The target is the actinomycete sporulation protein SsgA: MESIRTAERELPVRLVLSFAASVSVPMRLHYAAHDPYAVRATFSPLGRQGTVEWVFSREVLAEGMTAHAGHGDIRVWPGVGAARDVLYIALSSPAGSALIEASLQDVRLFLDESQSVVPLGGESRQFDLDTEVAHLLAGG

The starting minibinder is: SRRRRYREFFYEVLSEFLLGNGLMTEEEFERLLDEAGDRADTATEYARELVDLLEDFLREHGKDSDDAFQVIRALASFFLLFFPPEDQ

Backbone model:
């Protein structure tokens, strides 16, 4: 079945509310070979299916595992010291913003699964193949 | 309905903080949730009205603090990521 060219993982994340308060929110990460540079995150704060999807660079997510990465509407960086098992994800839009704490290990597992679909660094090969197929179909 | 979903979001995420810390009673919180819904047509309006109502309530009853306002505002900002304005 052609759908096997995807990776998906649902994990709890913590929404940081203040210095001492946070709340747990489910987040679903999704990756597909037909859009090989992108990761899609959907949030379901009350068990609701996500109605808002965030699309961002897989490379930014991967770089954020070891250093500060991203700019603008998404930034990703790892925790240090007591928070070394945490990955921070900062989201922003004109309307709102959030600081999210995710398990570093859970995100690493998702990224590993996504590399089984398309290796990091191999994304352009997917576009080259798709371009070749499109040229063949347009010739008919 | 949309307003029921807005009310449910804020009730679920703020009740432990507001009620668990004794900042207001459940009846008071539900009244403010309903007042915000009566005044608002959109998610942005609902969040704005509710933040104003909650912060005013806390000030009027001597329960305000920078931490409490920060929590209320952070949840309103997060809410707006999930219930954005209609696409422009």
């Amino acid at each position: 079945m052609e759908s096997i060219r995807t990776a998906e993982r649902e994990l709890p994340v913590r929404l940081v509310l203040s210095f001492a308060a946070s709340v747990s929110v489910p987040m679903r990460l999704h990756y597909a070979a037909h859009d090989p540079y992108a990761v899609r995150a959907t949030f379901s704060p009350l068990g609701r299916q996500g109605t808002v999807e965030w699309v961002f660079s897989r490379e930014v997510l991967a770089e954020g595992m070891t250093a500060h990465a991203g700019h603008g509407d998404i930034r990703v960086w790892p925790g240090v010291g007591a928070a070394r098992d945490v990955l921070y994800i900062a989201l922003s839009s004109p309307a709102g913003s959030a600081l999210i704490e995710a398990s570093l290990q859970d995100v690493r597992l998702f990224l590993d699964e996504s590399q089984s679909v398309v290796p990091l660094g191999g994304e352009s090969r997917q576009f080259d193949l798709d371009t070749e197929v499109a040229h063949l179909l347009a010739g008919g | 309905s949309r307003r029921r979903r807005y009310r449910e979001f804020f009730y679920e995420v703020l009740s432990e903080f507001l009620l668990g810390n004794g900042l207001m009673t459940e009846e008071e919180f539900e009244r403010l949730l309903d007042e915000a819904g009566d005044r608002a047509d959109t998610a942005t309006e609902y969040a704005r009205e509710l933040v104003d109502l909650l912060e005013d309530f806390l000030r009027e009853h001597g329960k305000d603090s920078d931490d409490a306002f920060q929590v209320i505002r952070a949840l309103a900002s997060f809410f707006l990521l999930f219930f954005p304005p209609e696409d422009q």

Every structure and effect described here comes from computational prediction of the complex, and none has been measured.

The first mutant changes phenylalanine 82 to tryptophan in the binder's fourth helix. Phe82 rests against target Phe43 and Pro45, and its backbone hydrogen bonds to target Thr51. If this replacement were made, predicted binding would be compromised. The mutant has no reliable placement on the target, so its contacts cannot be read, but the larger ring may need more room than the site offers. The starting design remains the running best.

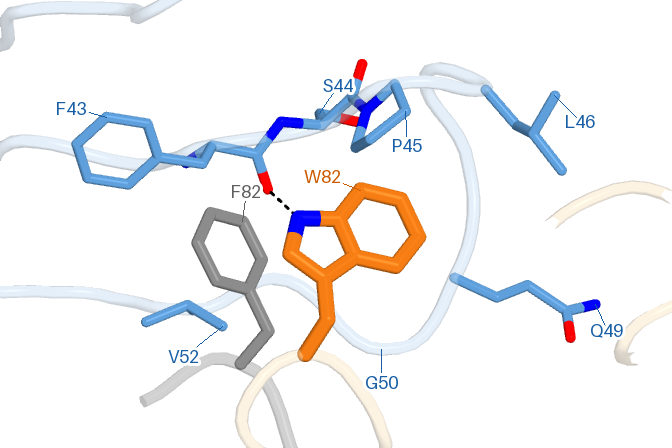
Phenylalanine 82 to tryptophan, with the old side chain in gray, the new one in orange, and target residues including Phe43, Pro45 and Val52 in blue. Here and below, any dashes link polar atoms that lie close in one sampled model; the text counts only contacts that most of the models share.

In the binder's first helix, phenylalanine 9 to methionine replaces a ring that lies on target loop residues Pro45 and Leu46. With methionine in place, the binder is predicted to match the running best. Met9 only grazes Leu46, which suggests that full aromatic packing is dispensable here. The replacement is not kept.

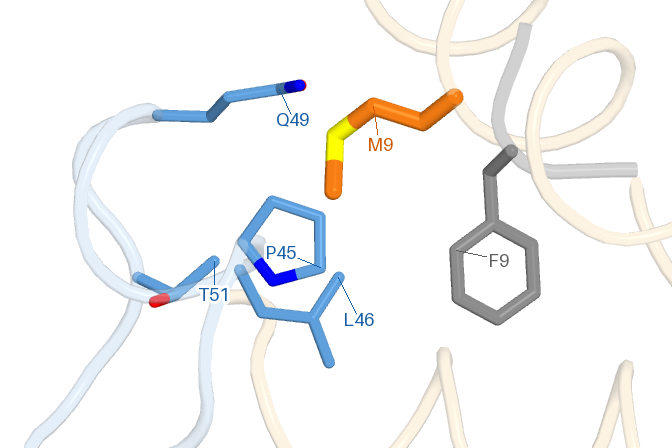
Phenylalanine 9 to methionine, beside target Pro45 and Leu46.

The next mutant pairs arginine 5 to alanine with leucine 75 to tyrosine. Binder Arg5, in the first helix, has no consistent partner, while Leu75, in the fourth, sits against target strand residue Leu17. Modelled binding with this pair worsens, and both are dropped. No dependable bound arrangement emerges. Tyrosine may crowd Leu17, but its effect cannot be separated from the loss of the arginine.

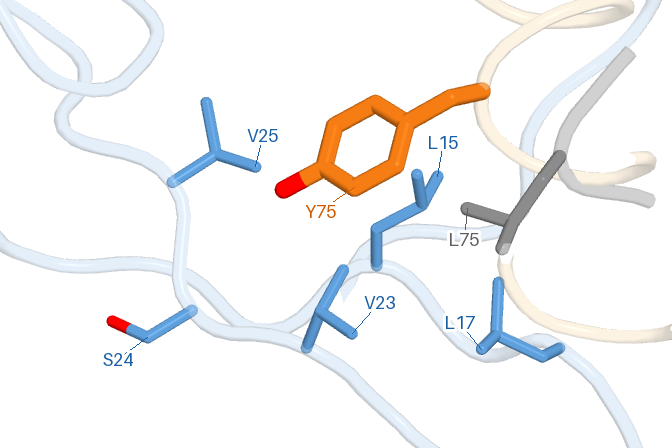
Leucine 75 to tyrosine, near target Leu15, Leu17 and Val25.

Another pairing takes arginine 5 to glutamate and phenylalanine 9 to glutamine, altering both the unpartnered arginine and the ring on target Pro45 and Leu46. When these are applied, contact with the target is expected to weaken, so neither stays. The binder's position becomes uncertain. Since methionine is tolerated at position 9, the loop may prefer a nonpolar neighbor to an amide, although the charge reversal could equally be responsible.

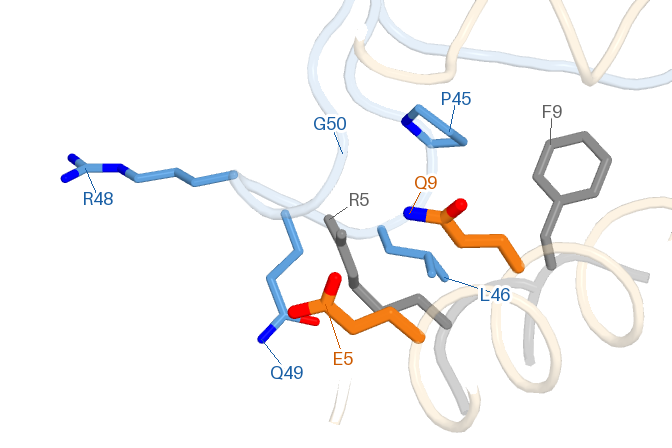
Phenylalanine 9 to glutamine and arginine 5 to glutamate, near target Pro45, Leu46 and Arg48.

Arginine 4 to glutamate reverses a charge in the binder's first helix, at a position with no regular target contact. With this replacement, predicted binding improves, and the mutant becomes the running best. Glu4 finds no stable partner either, so contacts do not explain the gain. It may ease repulsion within the binder's run of arginines, and a negative charge generally suits the start of a helix.

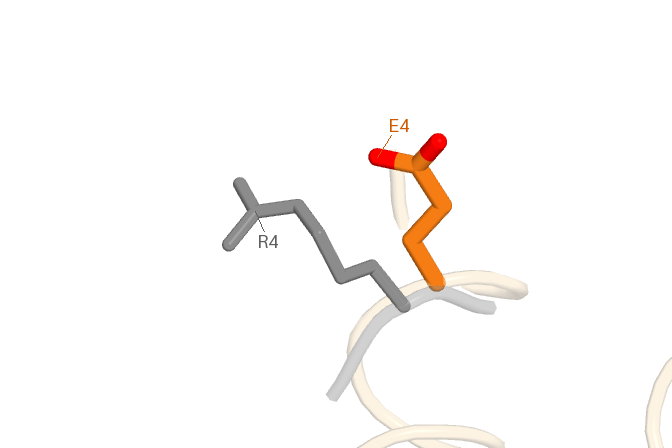
Arginine 4 to glutamate, with no target residue near enough to be shown.

On that background, serine 77 to tyrosine replaces a small fourth-helix residue that hydrogen bonds to the backbone of target Ser97. Under this replacement, computed binding is far worse, and serine stays. The complex no longer settles into a trustworthy arrangement. The binder probably runs too close to the target strand here to fit an aromatic ring.

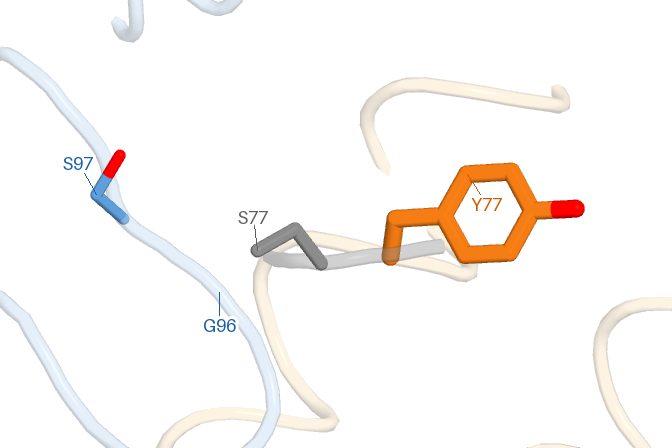
Serine 77 to tyrosine, facing target Gly96 and Ser97.

One turn along, leucine 81 to isoleucine reshapes a side chain nestled among target Trp54, Ser92, Gly96, Ser97 and Ala98. If this replacement were made, binding would be expected to suffer. Ile81 keeps most of those neighbors, trades Ser92 for target Leu91, and adds a hydrogen bond from its backbone to Trp54. The contacts show no obvious defect, though branching next to the backbone may fit the site or the helix less well. Leucine is retained.

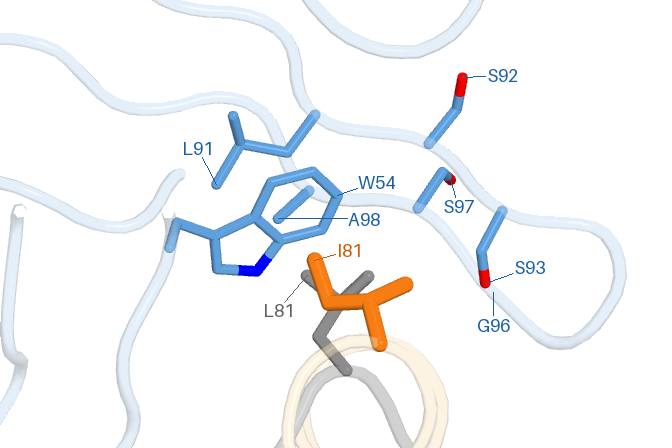
Leucine 81 to isoleucine, among target Trp54, Leu91, Ser92 and Gly96 to Ala98.

Phenylalanine 78 to alanine comes together with proline 84 to serine, both in the fourth helix. In the running best, Phe78 touches target Leu15 and Pro84 touches target Val52. With both in place, the binder is predicted to underperform the running best, and the pair is set aside. Ala78 still reaches Leu15 and forms a main-chain hydrogen bond with target Ser97, and binder Val13 meets target Val23, but Ser84 loses hold of Val52. Reduced nonpolar surface at either position could account for the decline.

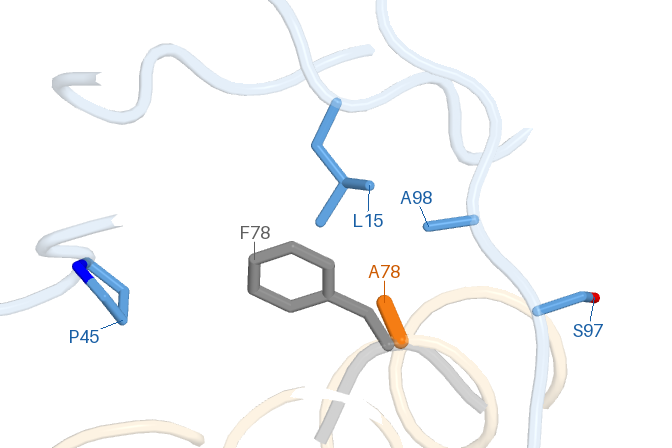
Phenylalanine 78 to alanine, near target Leu15, Ser97 and Ala98.

Leucine 75 to alanine shortens a binder side chain that leans on target Leu17. Predicted binding with this replacement improves, and Ala75 joins Glu4 in the running best. The alanine only brushes Leu17, while binder Val13 now packs against that residue and binder Pro84 leaves target Val52. A small side chain may let the helices settle more comfortably around Leu17, which would also fit the poorer showing of the mutant containing Tyr75.

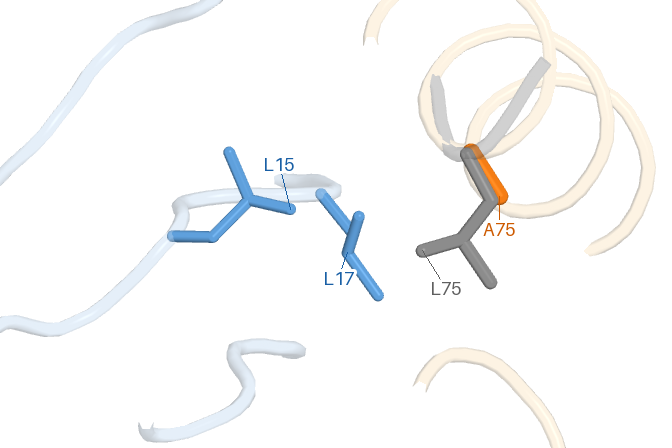
Leucine 75 to alanine, beside target Leu15 and Leu17.

Back in the first helix, glutamate 8 to arginine is combined with glutamate 16 to aspartate. Glu8 skims target Leu46, and Glu16 has no lasting contact. When the pair is applied, modelled contact with the target weakens, and both glutamates stay. Yet Arg8 lies against Leu46 and hydrogen bonds to target Gln49, while Asp16 remains unengaged. Binder Ser77 also gains a main-chain bond with target Ser97, and binder Leu81 reaches target Ser92. These additions do not explain the result. Aspartate's low helix propensity, or a positive charge near target Arg48, might contribute.

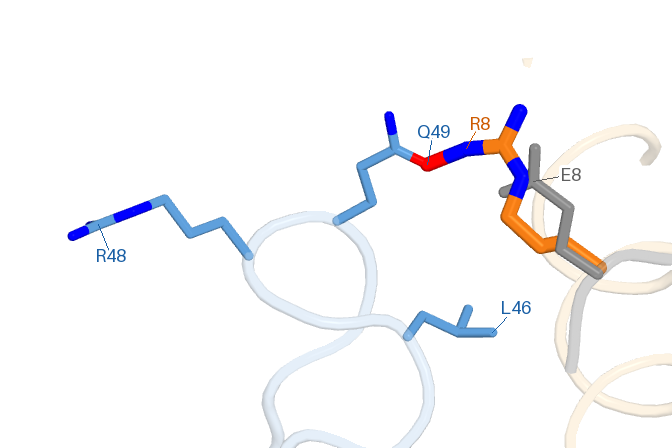
Glutamate 8 to arginine, near target Leu46, Arg48 and Gln49.

Aspartate 67 to proline replaces a residue early in the fourth helix that hydrogen bonds to target Ser18. With proline, predicted binding weakens sharply, so aspartate is kept. Pro67 makes no sustained contact and binder Glu12 comes away from target Leu46, although binder Ser77 and Phe78 gain main-chain bonds with target Ser97. Losing the Ser18 bond is a likely cause, and proline's rigid backbone may also shift the helix.

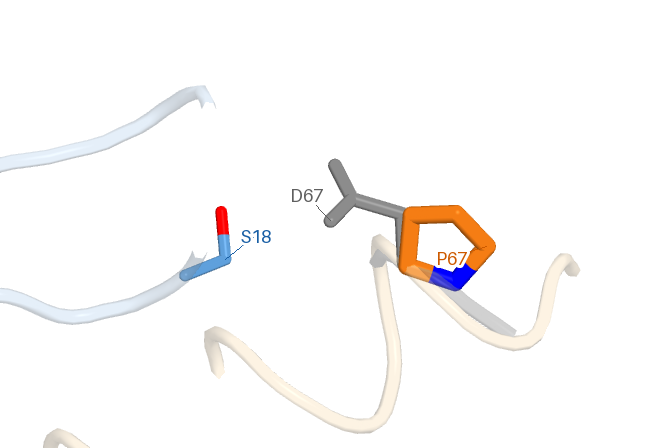
Aspartate 67 to proline, opposite target Ser18.

Alanine 74 to leucine enlarges a fourth-helix residue seated on target Leu17. Under this replacement, computed binding is much worse, and the running best stands. Leu74 still meets Leu17, but binder Asp67 and Gln70 both lose target Ser18. The extra bulk seems to prop that end of the helix away from the strand. As with Pro67, a large setback accompanies loss of the Ser18 hydrogen bond.

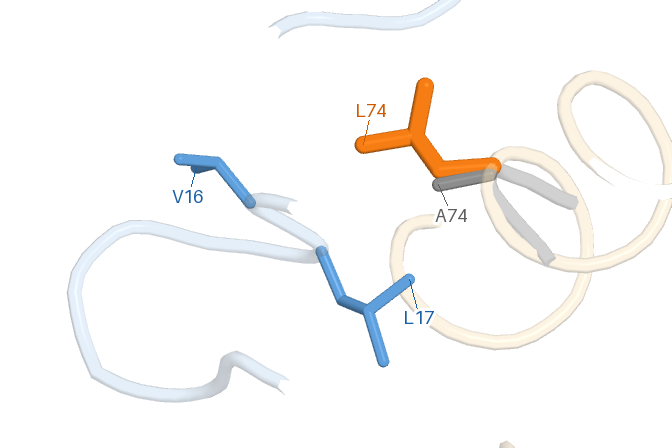
Alanine 74 to leucine, beside target Val16 and Leu17.

Serine 77 to asparagine alters a binder residue that now hydrogen bonds to both the backbone and the side chain of target Ser97. If this replacement were made, predicted binding would be essentially untouched. Asn77 rests on Ser97, and both it and binder Phe78 form main-chain bonds with that residue. A compact polar side chain appears to preserve a close approach that tyrosine cannot. Serine is carried forward.

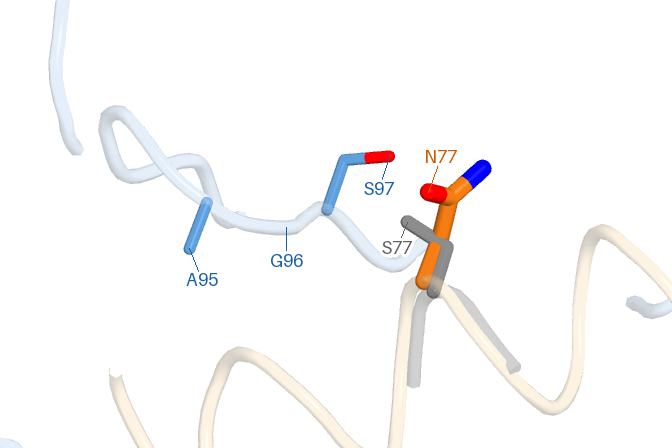
Serine 77 to asparagine, alongside target Ala95, Gly96 and Ser97.

Phenylalanine 82 to leucine exchanges the binder ring on target Phe43 and Pro45 for a smaller aliphatic group. With leucine in place, the binder is predicted to outbind the running best, and it takes over that role. Leu82 keeps Phe43 and releases Pro45. Around it, binder Phe78 gains target Phe43, binder Leu81 gains target Ser92, and binder Pro84 returns to target Val52. Leucine thus ranks above phenylalanine, and phenylalanine above tryptophan, suggesting a tight site where less bulk lets the neighbors close in.

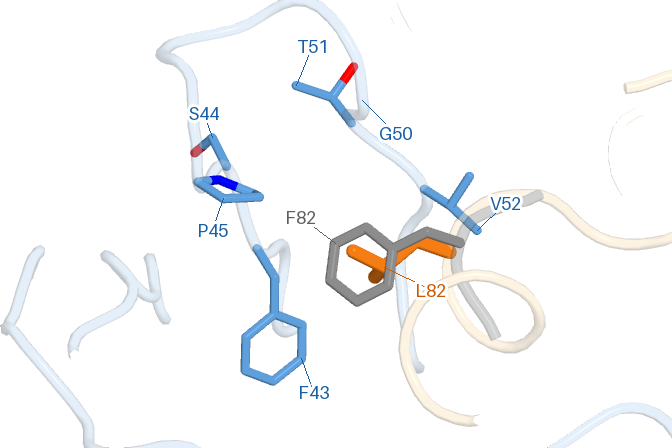
Phenylalanine 82 to leucine, near target Phe43, Pro45 and Val52.

Phenylalanine 17 to tyrosine, in the first helix, is paired with proline 84 to alanine. Binder Phe17 contacts target Ala21, and Pro84 contacts target Val52. Modelled binding with the pair improves, and both enter the running best. Tyr17 stays on Ala21, while Ala84 makes only glancing contact with target Ala95. Binder Arg5 gains a hydrogen bond to the backbone of target Gly50, and binder Leu81 loses target Ala98. The hydroxyl may suit a partly exposed position, or removing proline may relax the helix end, but neither replacement can be credited alone.

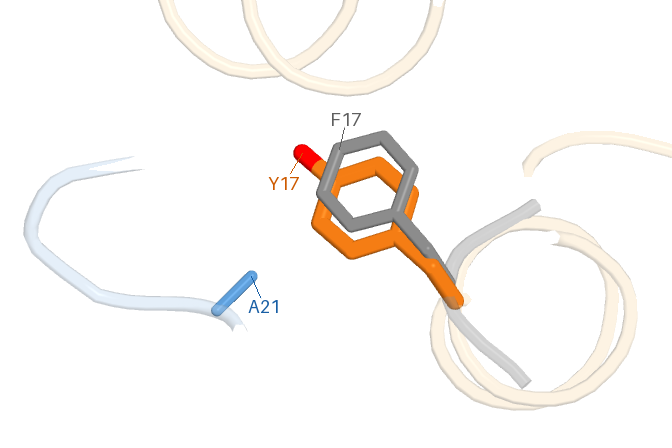
Phenylalanine 17 to tyrosine, next to target Ala21.

Glutamate 86 to tyrosine changes a residue near the binder's C terminus that has no persistent target partner. When it is applied, the strength of binding is expected to stay about the same. Tyr86 settles on target Val52, but a contact this peripheral may add too little to matter. It is not adopted.

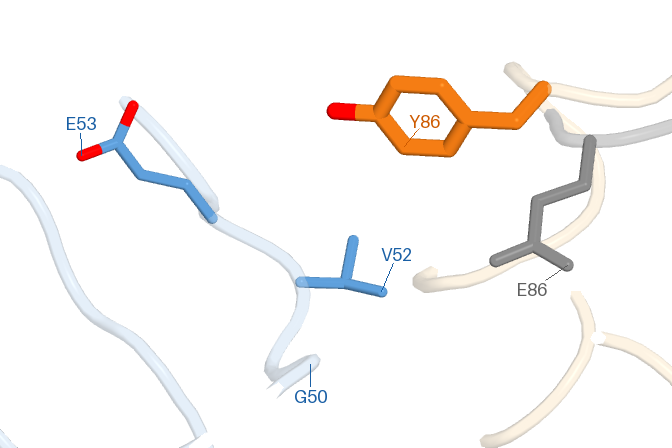
Glutamate 86 to tyrosine, near target Gly50, Val52 and Glu53.

The best design overall carries arginine 4 to glutamate, phenylalanine 17 to tyrosine, leucine 75 to alanine, phenylalanine 82 to leucine and proline 84 to alanine. It is predicted to bind far better than the start, and its interface is modelled with confidence.

Its sequence is: SRRERYREFFYEVLSEYLLGNGLMTEEEFERLLDEAGDRADTATEYARELVDLLEDFLREHGKDSDDAFQVIRAAASFFLLLFAPEDQ

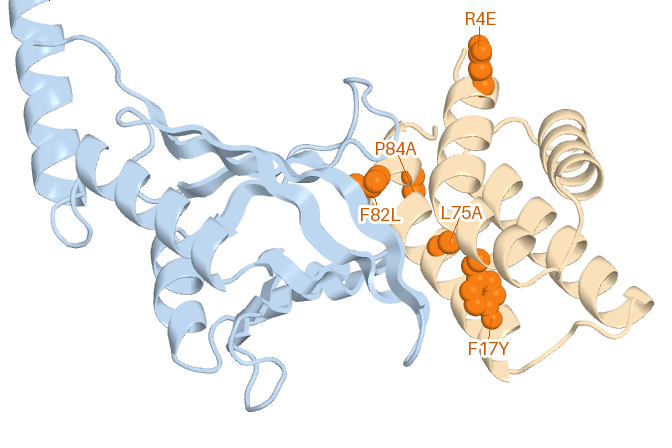
The whole final complex, with the target in pale blue, the binder in pale orange, and side chains that differ from the start as orange spheres.

Against SsgA, the predictions favor a largely nonpolar fourth helix that lies close to the target's strands. Binder Val71 and Ala74 cover target Leu17, with alanine preferred to leucine at both 74 and 75. Binder Asp67 and Gln70 hold target Ser18, and the aspartate's hydrogen bond looks especially worth preserving. Binder position 77 suits a compact polar residue, serine or asparagine, against target Ser97.

Farther along, the predictions favor larger hydrophobic side chains of particular shapes. Binder Phe78 spans target Leu15, Phe43 and Ala98, though its importance is tested only in a paired mutant. Leucine is preferred at binder position 81, against target Trp54 and the hairpin around Gly96, and at 82, against target Phe43, while binder Leu80 covers target Ala95.

The first helix supplies flanking contacts: Glu8, Phe9 and Glu12 line the target loop at Pro45 and Leu46, Arg5 reaches the backbone of target Gly50, and Tyr17 covers target Ala21. Methionine is tolerated at binder position 9, and glutamate is favored over arginine at 4 despite making no steady contact. The predictions argue most strongly against proline at binder position 67 and bulk at 74 or 77, and also against isoleucine at 81 and tryptophan at 82. Overall, they favor side chains that let the binder sit close over those that merely add contacts.